# Side-chain changes in a minibinder against a DUF669 domain-containing protein

The starting design is a 64-residue minibinder that lays two helices against its target, a DUF669 domain-containing protein from the PVC group.

Target sequence: MTEKNTEAFGWDDPIEKGAEFMLLPEGTATFEVLKIERARKEMGKLGTCNVALLSLLVTSDETGESATFVENLPLHRKTQFKLFQFFSSIGMRQHGNDEPFVPNWGKVVGTTGACKIGIREWKGKDGEPHKSNEVVKYLDPPTEADVQNLSF

Starting binder sequence: DDTVFKLYRIYYKLAIAVLRRYKKTGEATEEDKEILKKYLYYAERVDEIWAEERKKYLEKRGEQ

Predicted complex (target, then binder):
Amino acid sequence: MTEKNTEAFGWDDPIEKGAEFMLLPEGTATFEVLKIERARKEMGKLGTCNVALLSLLVTSDETGESATFVENLPLHRKTQFKLFQFFSSIGMRQHGNDEPFVPNWGKVVGTTGACKIGIREWKGKDGEPHKSNEVVKYLDPPTEADVQNLSF
Amino acid sequence: DDTVFKLYRIYYKLAIAVLRRYKKTGEATEEDKEILKKYLYYAERVDEIWAEERKKYLEKRGEQ
């Protein structure tokens, strides 16, 4: 028998974190990598390939609000530029070093970077518009040149 | 190492805010400049850590 009215709960009820449904505004943000999983998935025109599934805690520069994003990074030659951006963003690949590299995947969790985020729209089965955040691109960390323009 | 990465993350975020404010306003305080110096310090420490990790990784692969 339920004794709660709509949204209220009693003193003995557990407090839950709850779900957040907020979309972050488009623009720049920072992120922290919470989790990385390896998967093998069908990725449309790319075919079946290995995919890094990233869980990112993304914080909007504009509002200071945060949300968790799940981002796919396929290991595919046509899309490897985004992997290059990601590893530069977290500092594992030094900016300006365009040599091929093999990432240390075991050290990705807990790293921080910057990105541009957007809002993607699509229509579901019911024809209703749906919106979700996406990472548009990963951004390099500030360079020494960026800092020297201010520090002197 | 874990402390270095934590401080890098803090100063990374602070540095981003300073640089964006400077781009919009042309203003940076002495505290802002100190933040940027600390960012560069920890960025260099992180670069050293990653370079050493890459060196060790490549050595293990080259020992086949």

Binder helix 1 crosses the target's strands near T30 and T112, with binder Y12 hydrogen-bonded to the backbone of target S89 and A114. Both helices meet the target's C-terminal stretch from P142 to L150, and the far end of helix 2 reaches the target's loops around G91 and V102.

All structures and outcomes here come from computation, and none has been measured in an assay. Each mutant is compared with its parent, the best design up to that point. Changes are always to the binder.

## Y39→V, W50→S and R54→L

With Y39→V, W50→S and R54→L, predicted affinity for the target falls sharply. In the parent, all three helix 2 residues touch the target. Y39 lies against target P142 and hydrogen-bonds to its backbone, W50 bonds to the backbone of target G91 beside M92 and K107, and R54 rests on target F101. Valine and serine are probably too short to replace the aromatic rings, but the mutant cannot be placed reliably and no change is isolated. The parent is kept.

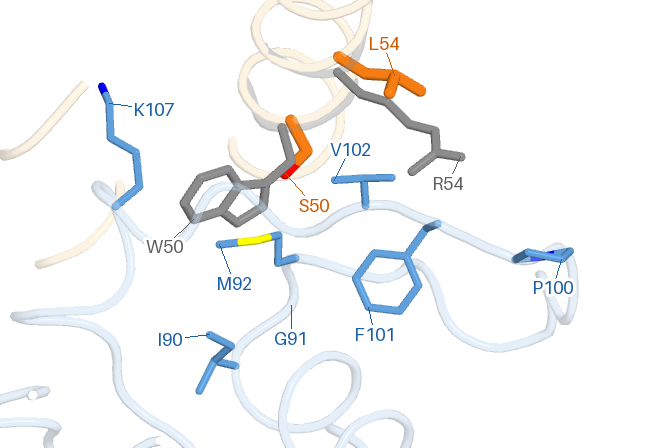
W50→S and R54→L, with the mutant laid onto the parent's pose near target G91, M92, F101 and K107; old side chains are gray, new ones orange and target residues blue. Throughout, dashed lines are the polar contacts of just the one model drawn; the description keeps to bonds found in a majority of the models.

## L36→I, L40→D and R54→L

When L36→I, L40→D and R54→L are tried, binding drops, per the model. In the parent's helix 2, L36 contacts target V147 and L150, and L40 contacts target E144 and V147. Aspartate at 40 would put a negative charge beside both a glutamate and a nonpolar side chain, a plausible cost. The mutant's pose is again uncertain, and R54→L, common to both mutants so far, could also contribute. None of the changes is retained.

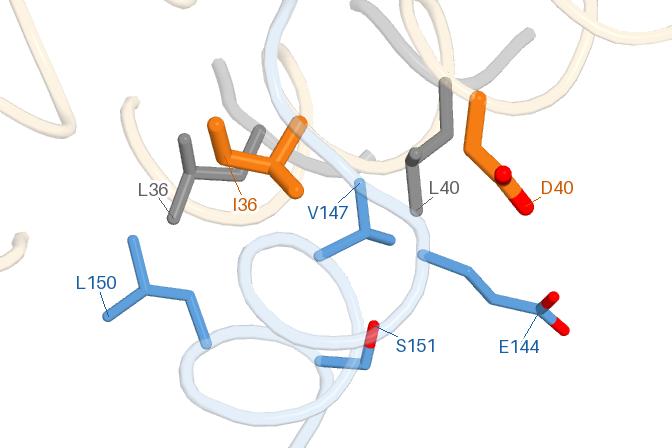
L36→I and L40→D beside target E144, V147 and L150.

## Y8→W and I16→V

The mutant with Y8→W and I16→V is predicted to bind more strongly. On helix 1, Y8 only grazes target P141, whereas the larger W8 ring settles against target I90. V16 keeps the isoleucine's contact with target P142 and adds target T30. On helix 2, R54 gains a hydrogen bond to the backbone of target V102. Burying more nonpolar surface with tryptophan is a reasonable explanation, though the two changes are not separated. Both pass into the new parent.

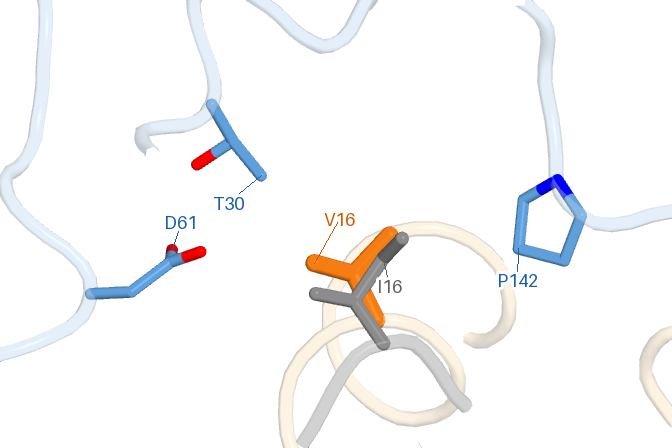
I16→V beside target T30, D61 and P142.

## K33→N

It seems that K33→N, placed in the parent, is unfavorable to predicted binding. K33 on helix 2 lies against F152, the target's last residue. Asparagine only brushes target L150 and F152, and binder L36 loses its own contact with target F152. Lysine's long, flexible hydrocarbon stem probably suits the aromatic ring better than a short polar amide does. K33 stays.

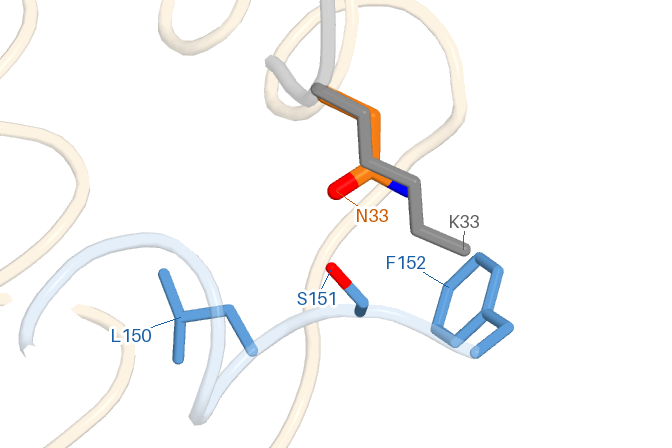
K33→N near target L150, S151 and F152.

## R9→Q

As a result of R9→Q, the binder is predicted to gain affinity. R9 on helix 1 hydrogen-bonds to the backbone of target G110 and touches T112. Q9 instead bonds to the backbone of target I90 and T112, and lies against T111 and T112. An amide can both donate and accept hydrogen bonds, which probably lets it bridge the target's helix and strand.

Nearby, binder D2 forms a salt bridge with target K107, and binder F5 meets target M92 and T111. The contacts of binder Y12, L19 and W50 with target A114, D146 and G91, respectively, loosen. Q9 is carried forward.

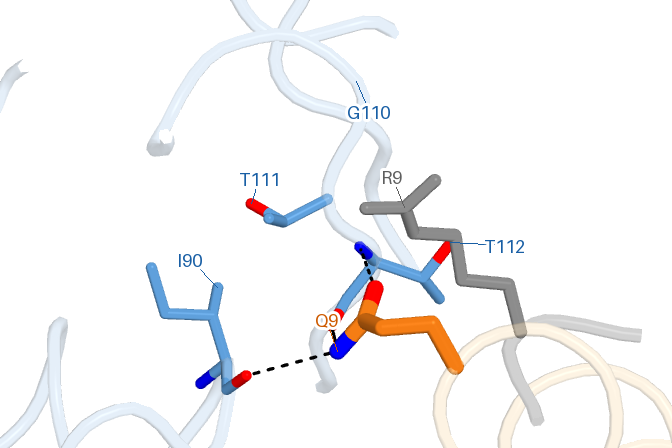
R9→Q among target I90, G110, T111 and T112.

## D2→E and R54→E

Modelled binding by the mutant with D2→E and R54→E trails that of the parent. E2 keeps the negative charge but not the salt bridge to target K107. In this parent, R54 pairs with target E99 and hydrogen-bonds to the backbone of P100, while E54 merely skims P100.

Binder Q9 also loses its bond to target I90, and F5 leaves target M92, although Q9 gains a bond to target T112 and Y12 and W50 regain contacts. Reversing a charge near target E99 is a likely cost, but either change could be responsible. Both are discarded.

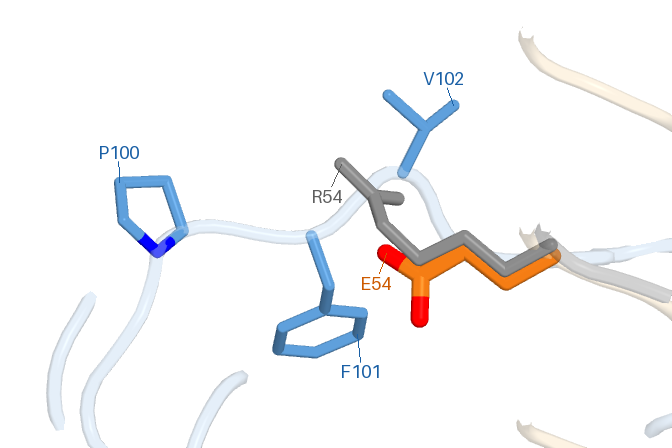
R54→E near target P100, F101 and V102, with the parent laid onto the mutant's pose.

## Y22→V and Y39→D

With Y22→V and Y39→D, affinity for the target is expected to decrease. V22 on helix 1 still touches target L150, as the tyrosine does. D39 loses the hydrogen bond to the backbone of target P142 and hardly reaches that residue, while binder L40 picks up target T143. The contacts point to position 39, where an aromatic ring can cover the proline and a short carboxylate cannot, but this remains an inference. The parent is unchanged.

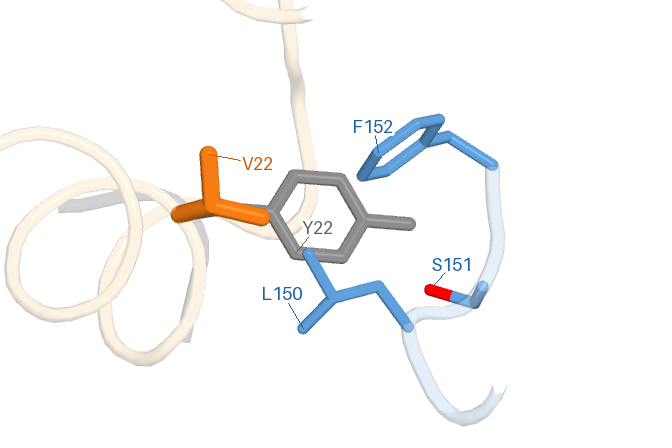
Y22→V near target L150, S151 and F152.

## L19→M and L58→F

When L19→M and L58→F are tried, binding holds about steady, per the model. L19 on helix 1 contacts target P142 and L150, and the longer methionine also reaches D146 and V147. Late in helix 2, L58 has no lasting contact, and F58 only grazes target P100. Binder D47 gains a hydrogen bond to target H95 but lies less closely against it, and V16 leaves target T30. Neither change is adopted.

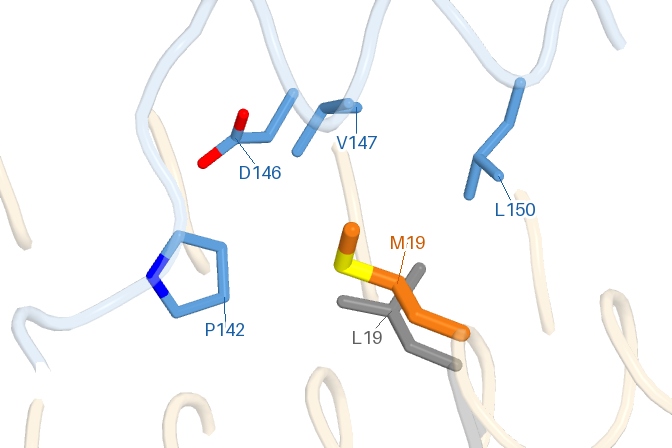
L19→M beside target P142, D146, V147 and L150.

## L19→M

The single L19→M mutant is predicted to bind about as strongly as the parent. Methionine again adds target D146 and V147 to the leucine's contacts with P142 and L150. Leucine may already cover the useful nonpolar surface, leaving little to gain from extra reach. L19 stays.

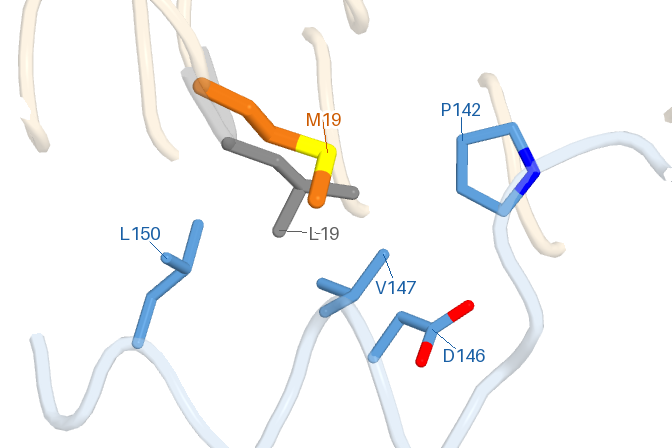
L19→M on its own, with target P142, D146, V147 and L150.

## D47→H

In the model, D47→H appears unfavorable to binding. D47 on helix 2 sits against target H95 and hydrogen-bonds to its backbone. H47 keeps the contact but loses the bond. Binder K24 and R54 also lose their bonds to the backbone of target D61 and P100, respectively. A compact carboxylate is a good acceptor for a backbone NH, and a bulkier ring probably cannot match its geometry. D47 is retained.

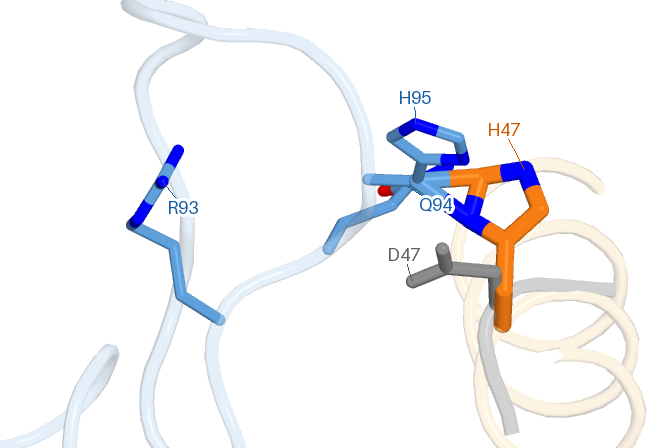
D47→H beside target R93, Q94 and H95.

## Q9→V

As a result of Q9→V, predicted affinity is lost. Valine still touches target T112, but its side chain cannot reproduce glutamine's hydrogen bonds to the backbone of target I90 and T112. Binder D2, F5 and W8 lose contacts with target K107, M92 and P141, respectively, while R20 gains a bond to target T28. This suggests that Q9 helps seat the start of helix 1, and it stays in the parent.

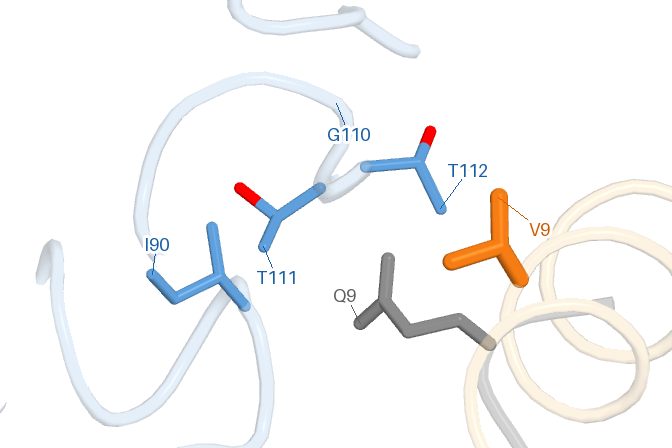
Q9→V among target I90, G110, T111 and T112.

## D1→Q, V16→L and L58→F

Computed binding by the mutant with D1→Q, V16→L and L58→F surpasses that of the parent. L16 keeps the valine's contact with target P142 and trades target T30 for A114, although binder Y12 loses its bond to the backbone of target A114. Neither residue at the binder's N-terminus holds a contact, and F58 again just brushes target P100.

A better nonpolar fit at 16 is the likeliest explanation, since L58→F makes no evident difference when paired with L19→M. No mutant isolates V16→L, however. All three changes enter the new parent.

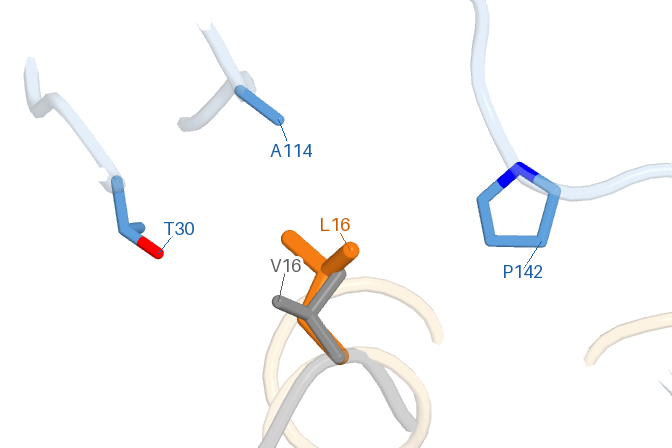
V16→L beside target T30, A114 and P142.

## T3→E, R20→K and E59→G

With T3→E, R20→K and E59→G, predicted affinity stays about the same. Positions 3 and 59 make no stable contact before or after. On helix 1, K20 preserves the arginine's salt bridge with target D61 but gives up its hydrogen bond to target T30, which therefore seems dispensable. The parent is kept.

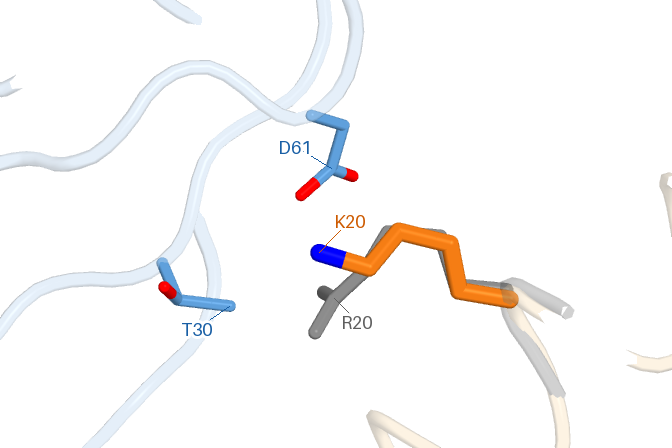
R20→K near target T30 and D61.

## L19→M, A28→L and K55→R

When L19→M, A28→L and K55→R are tried, the model shows little change in binding. M19 meets target P142 and L150, just as leucine does. In the loop between the helices, A28 hardly reaches target L150, whereas L28 lies against both L150 and S151. Position 55 stays clear of the target. Binder K33 loses target F152, which may offset the new loop contact. These changes are not adopted.

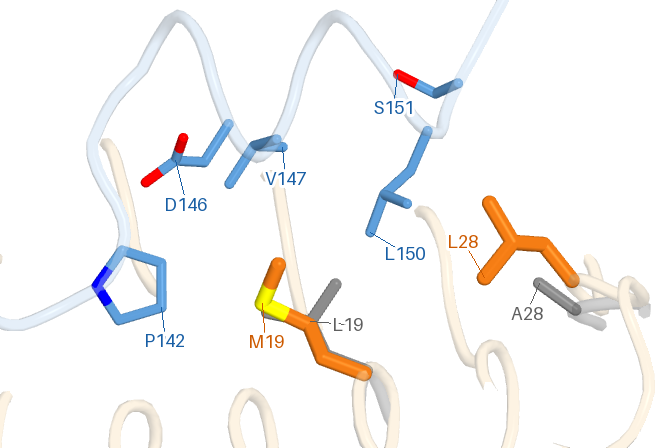
L19→M and A28→L near target P142, V147, L150 and S151.

## L19→M and R20→K

The mutant with L19→M and R20→K is expected to bind about as strongly as the parent. M19 adds target D146, and K20 keeps the salt bridge to target D61 without the bond to T30. Binder Q9 sits less snugly against target T112. Both changes conserve the character of the side chain, which may be why they are tolerated. The parent stands.

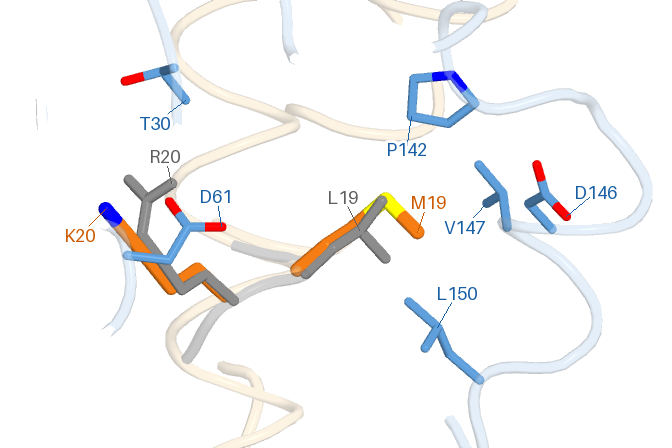
L19→M and R20→K with target T30, D61, P142, D146 and L150.

## Q9→Y and K33→F

It seems that Q9→Y and K33→F together are unfavorable to modelled binding. Y9 lies against target I90, T111 and T112 and keeps the bond to the I90 backbone, but loses the one to T112. F33 makes only slight contact with target F152, so an aromatic pair does not replace the lysine's contact.

Binder F5 leaves target M92 and T111, and L16 leaves target A114, while A51 gains target Q94. The bulky tyrosine may displace helix 1, but both positions are sensitive to single changes and either could account for the loss. Neither change is kept.

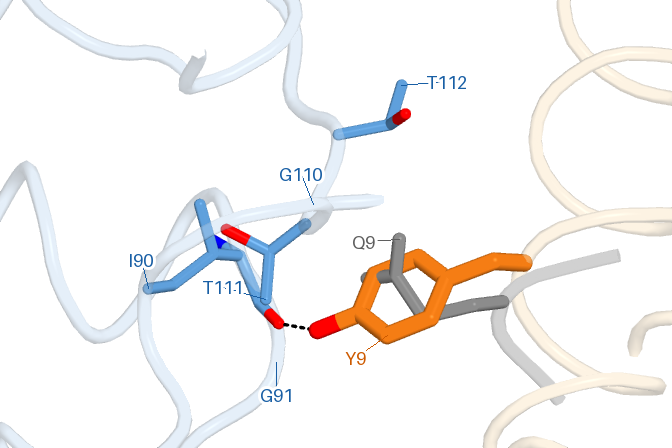
Q9→Y among target I90, G91, T111 and T112.

## K13→E, L40→V and D47→Y

As a result of K13→E, L40→V and D47→Y, a large amount of predicted affinity is lost. On helix 1, K13 rests against target T112, and E13 hydrogen-bonds to it instead. V40 retains the leucine's contacts with target E144 and V147. Y47 bonds to target Q94 but loses target H95, including the backbone bond that D47→H also removes.

Binder E44 now lies close to the like-charged target E144, L16 leaves target A114, and W50 regains target G91. The lost bond and the repulsion may both contribute, but the size of the drop cannot be assigned to one change. The parent is retained.

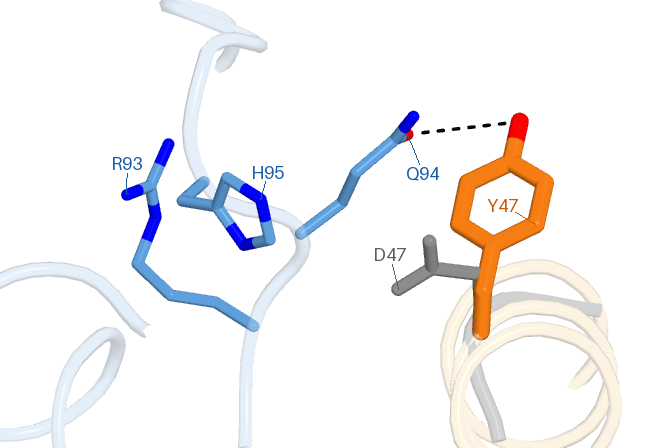
D47→Y beside target R93, Q94 and H95.

## R20→K

Predicted binding by the R20→K mutant resembles that of the parent. Here lysine touches target D61 but forms neither the salt bridge nor arginine's hydrogen bond to target T30. All three K20 mutants are about neutral, so the exact polar contacts at this site appear to matter little. R20 stays.

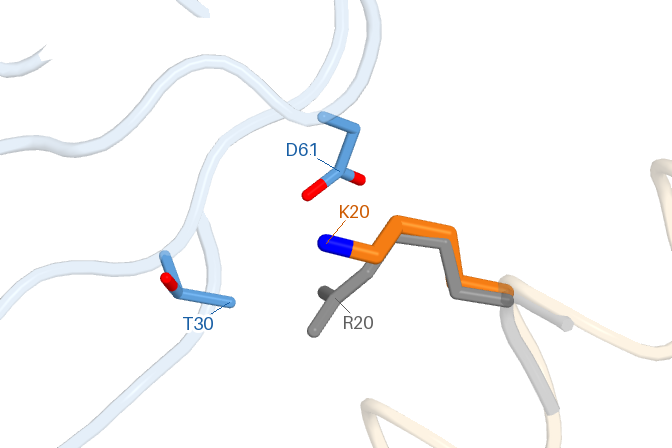
R20→K on its own, near target T30 and D61.

## L19→Y and Y22→F

With L19→Y and Y22→F, affinity is expected to stay about level. Y19 keeps target L150 but loses P142, as does binder L16. F22 keeps target L150 and adds S151, suggesting that the tyrosine hydroxyl is not needed. The contacts do not explain why losing those with the proline costs so little. Neither change is adopted.

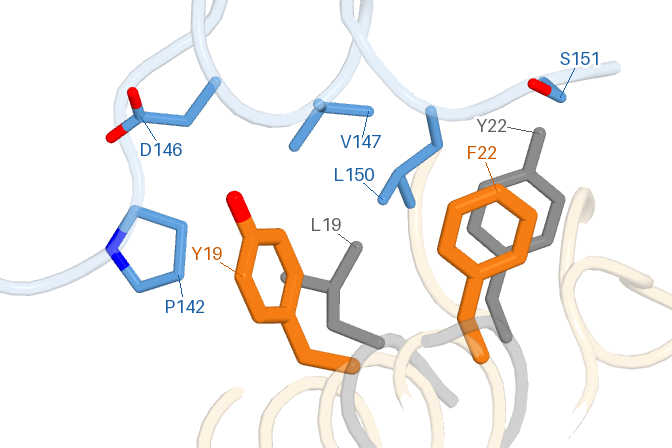
L19→Y and Y22→F near target P142, V147, L150 and S151.

## The final design

The best design overall differs from the start by D1→Q, Y8→W, R9→Q, I16→L (by way of valine) and L58→F. It is predicted to bind far better than the starting design, and its modelled interface is confident.

Final binder sequence: QDTVFKLWQIYYKLALAVLRRYKKTGEATEEDKEILKKYLYYAERVDEIWAEERKKYFEKRGEQ

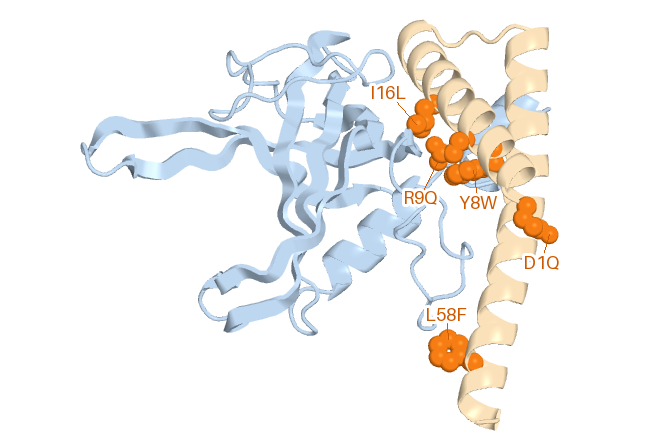
The whole final complex, with the target pale blue, the binder pale orange and the side chains that differ from the start shown as orange spheres.

## What the target wants from a binder

The predictions favor side chains that hydrogen-bond to the target's backbone, surrounded by well-fitted nonpolar ones. Single changes give the clearest support for glutamine at binder position 9, bridging target I90 and T112, aspartate at 47, bonded to target H95, and a long, flexible lysine at 33, against target F152.

Evidence from combined changes favors tryptophan at 8, against target I90, G91 and P141, and leucine at 16, between target A114 and P142. It also supports keeping binder Y39 at target P142, W50 at target G91 and M92, and L36 and L40 around target V147. The same holds for the salt bridges from binder D2 to target K107 and from binder R54 to target E99. Binder F5, against target M92 and T111, and Y12, bonded to target S89, are also part of the modelled interface but are never varied.

The models tolerate methionine at 19, lysine at 20, and tyrosine at 19 paired with phenylalanine at 22, so added contact near target L150 is no guarantee of a gain. They disfavor replacements that break the backbone bonds at 9 or 47, and a short polar residue at 33. With less certainty, they also disfavor shrinking the aromatic residues at 39 and 50, and placing acidic side chains near target E99 or E144.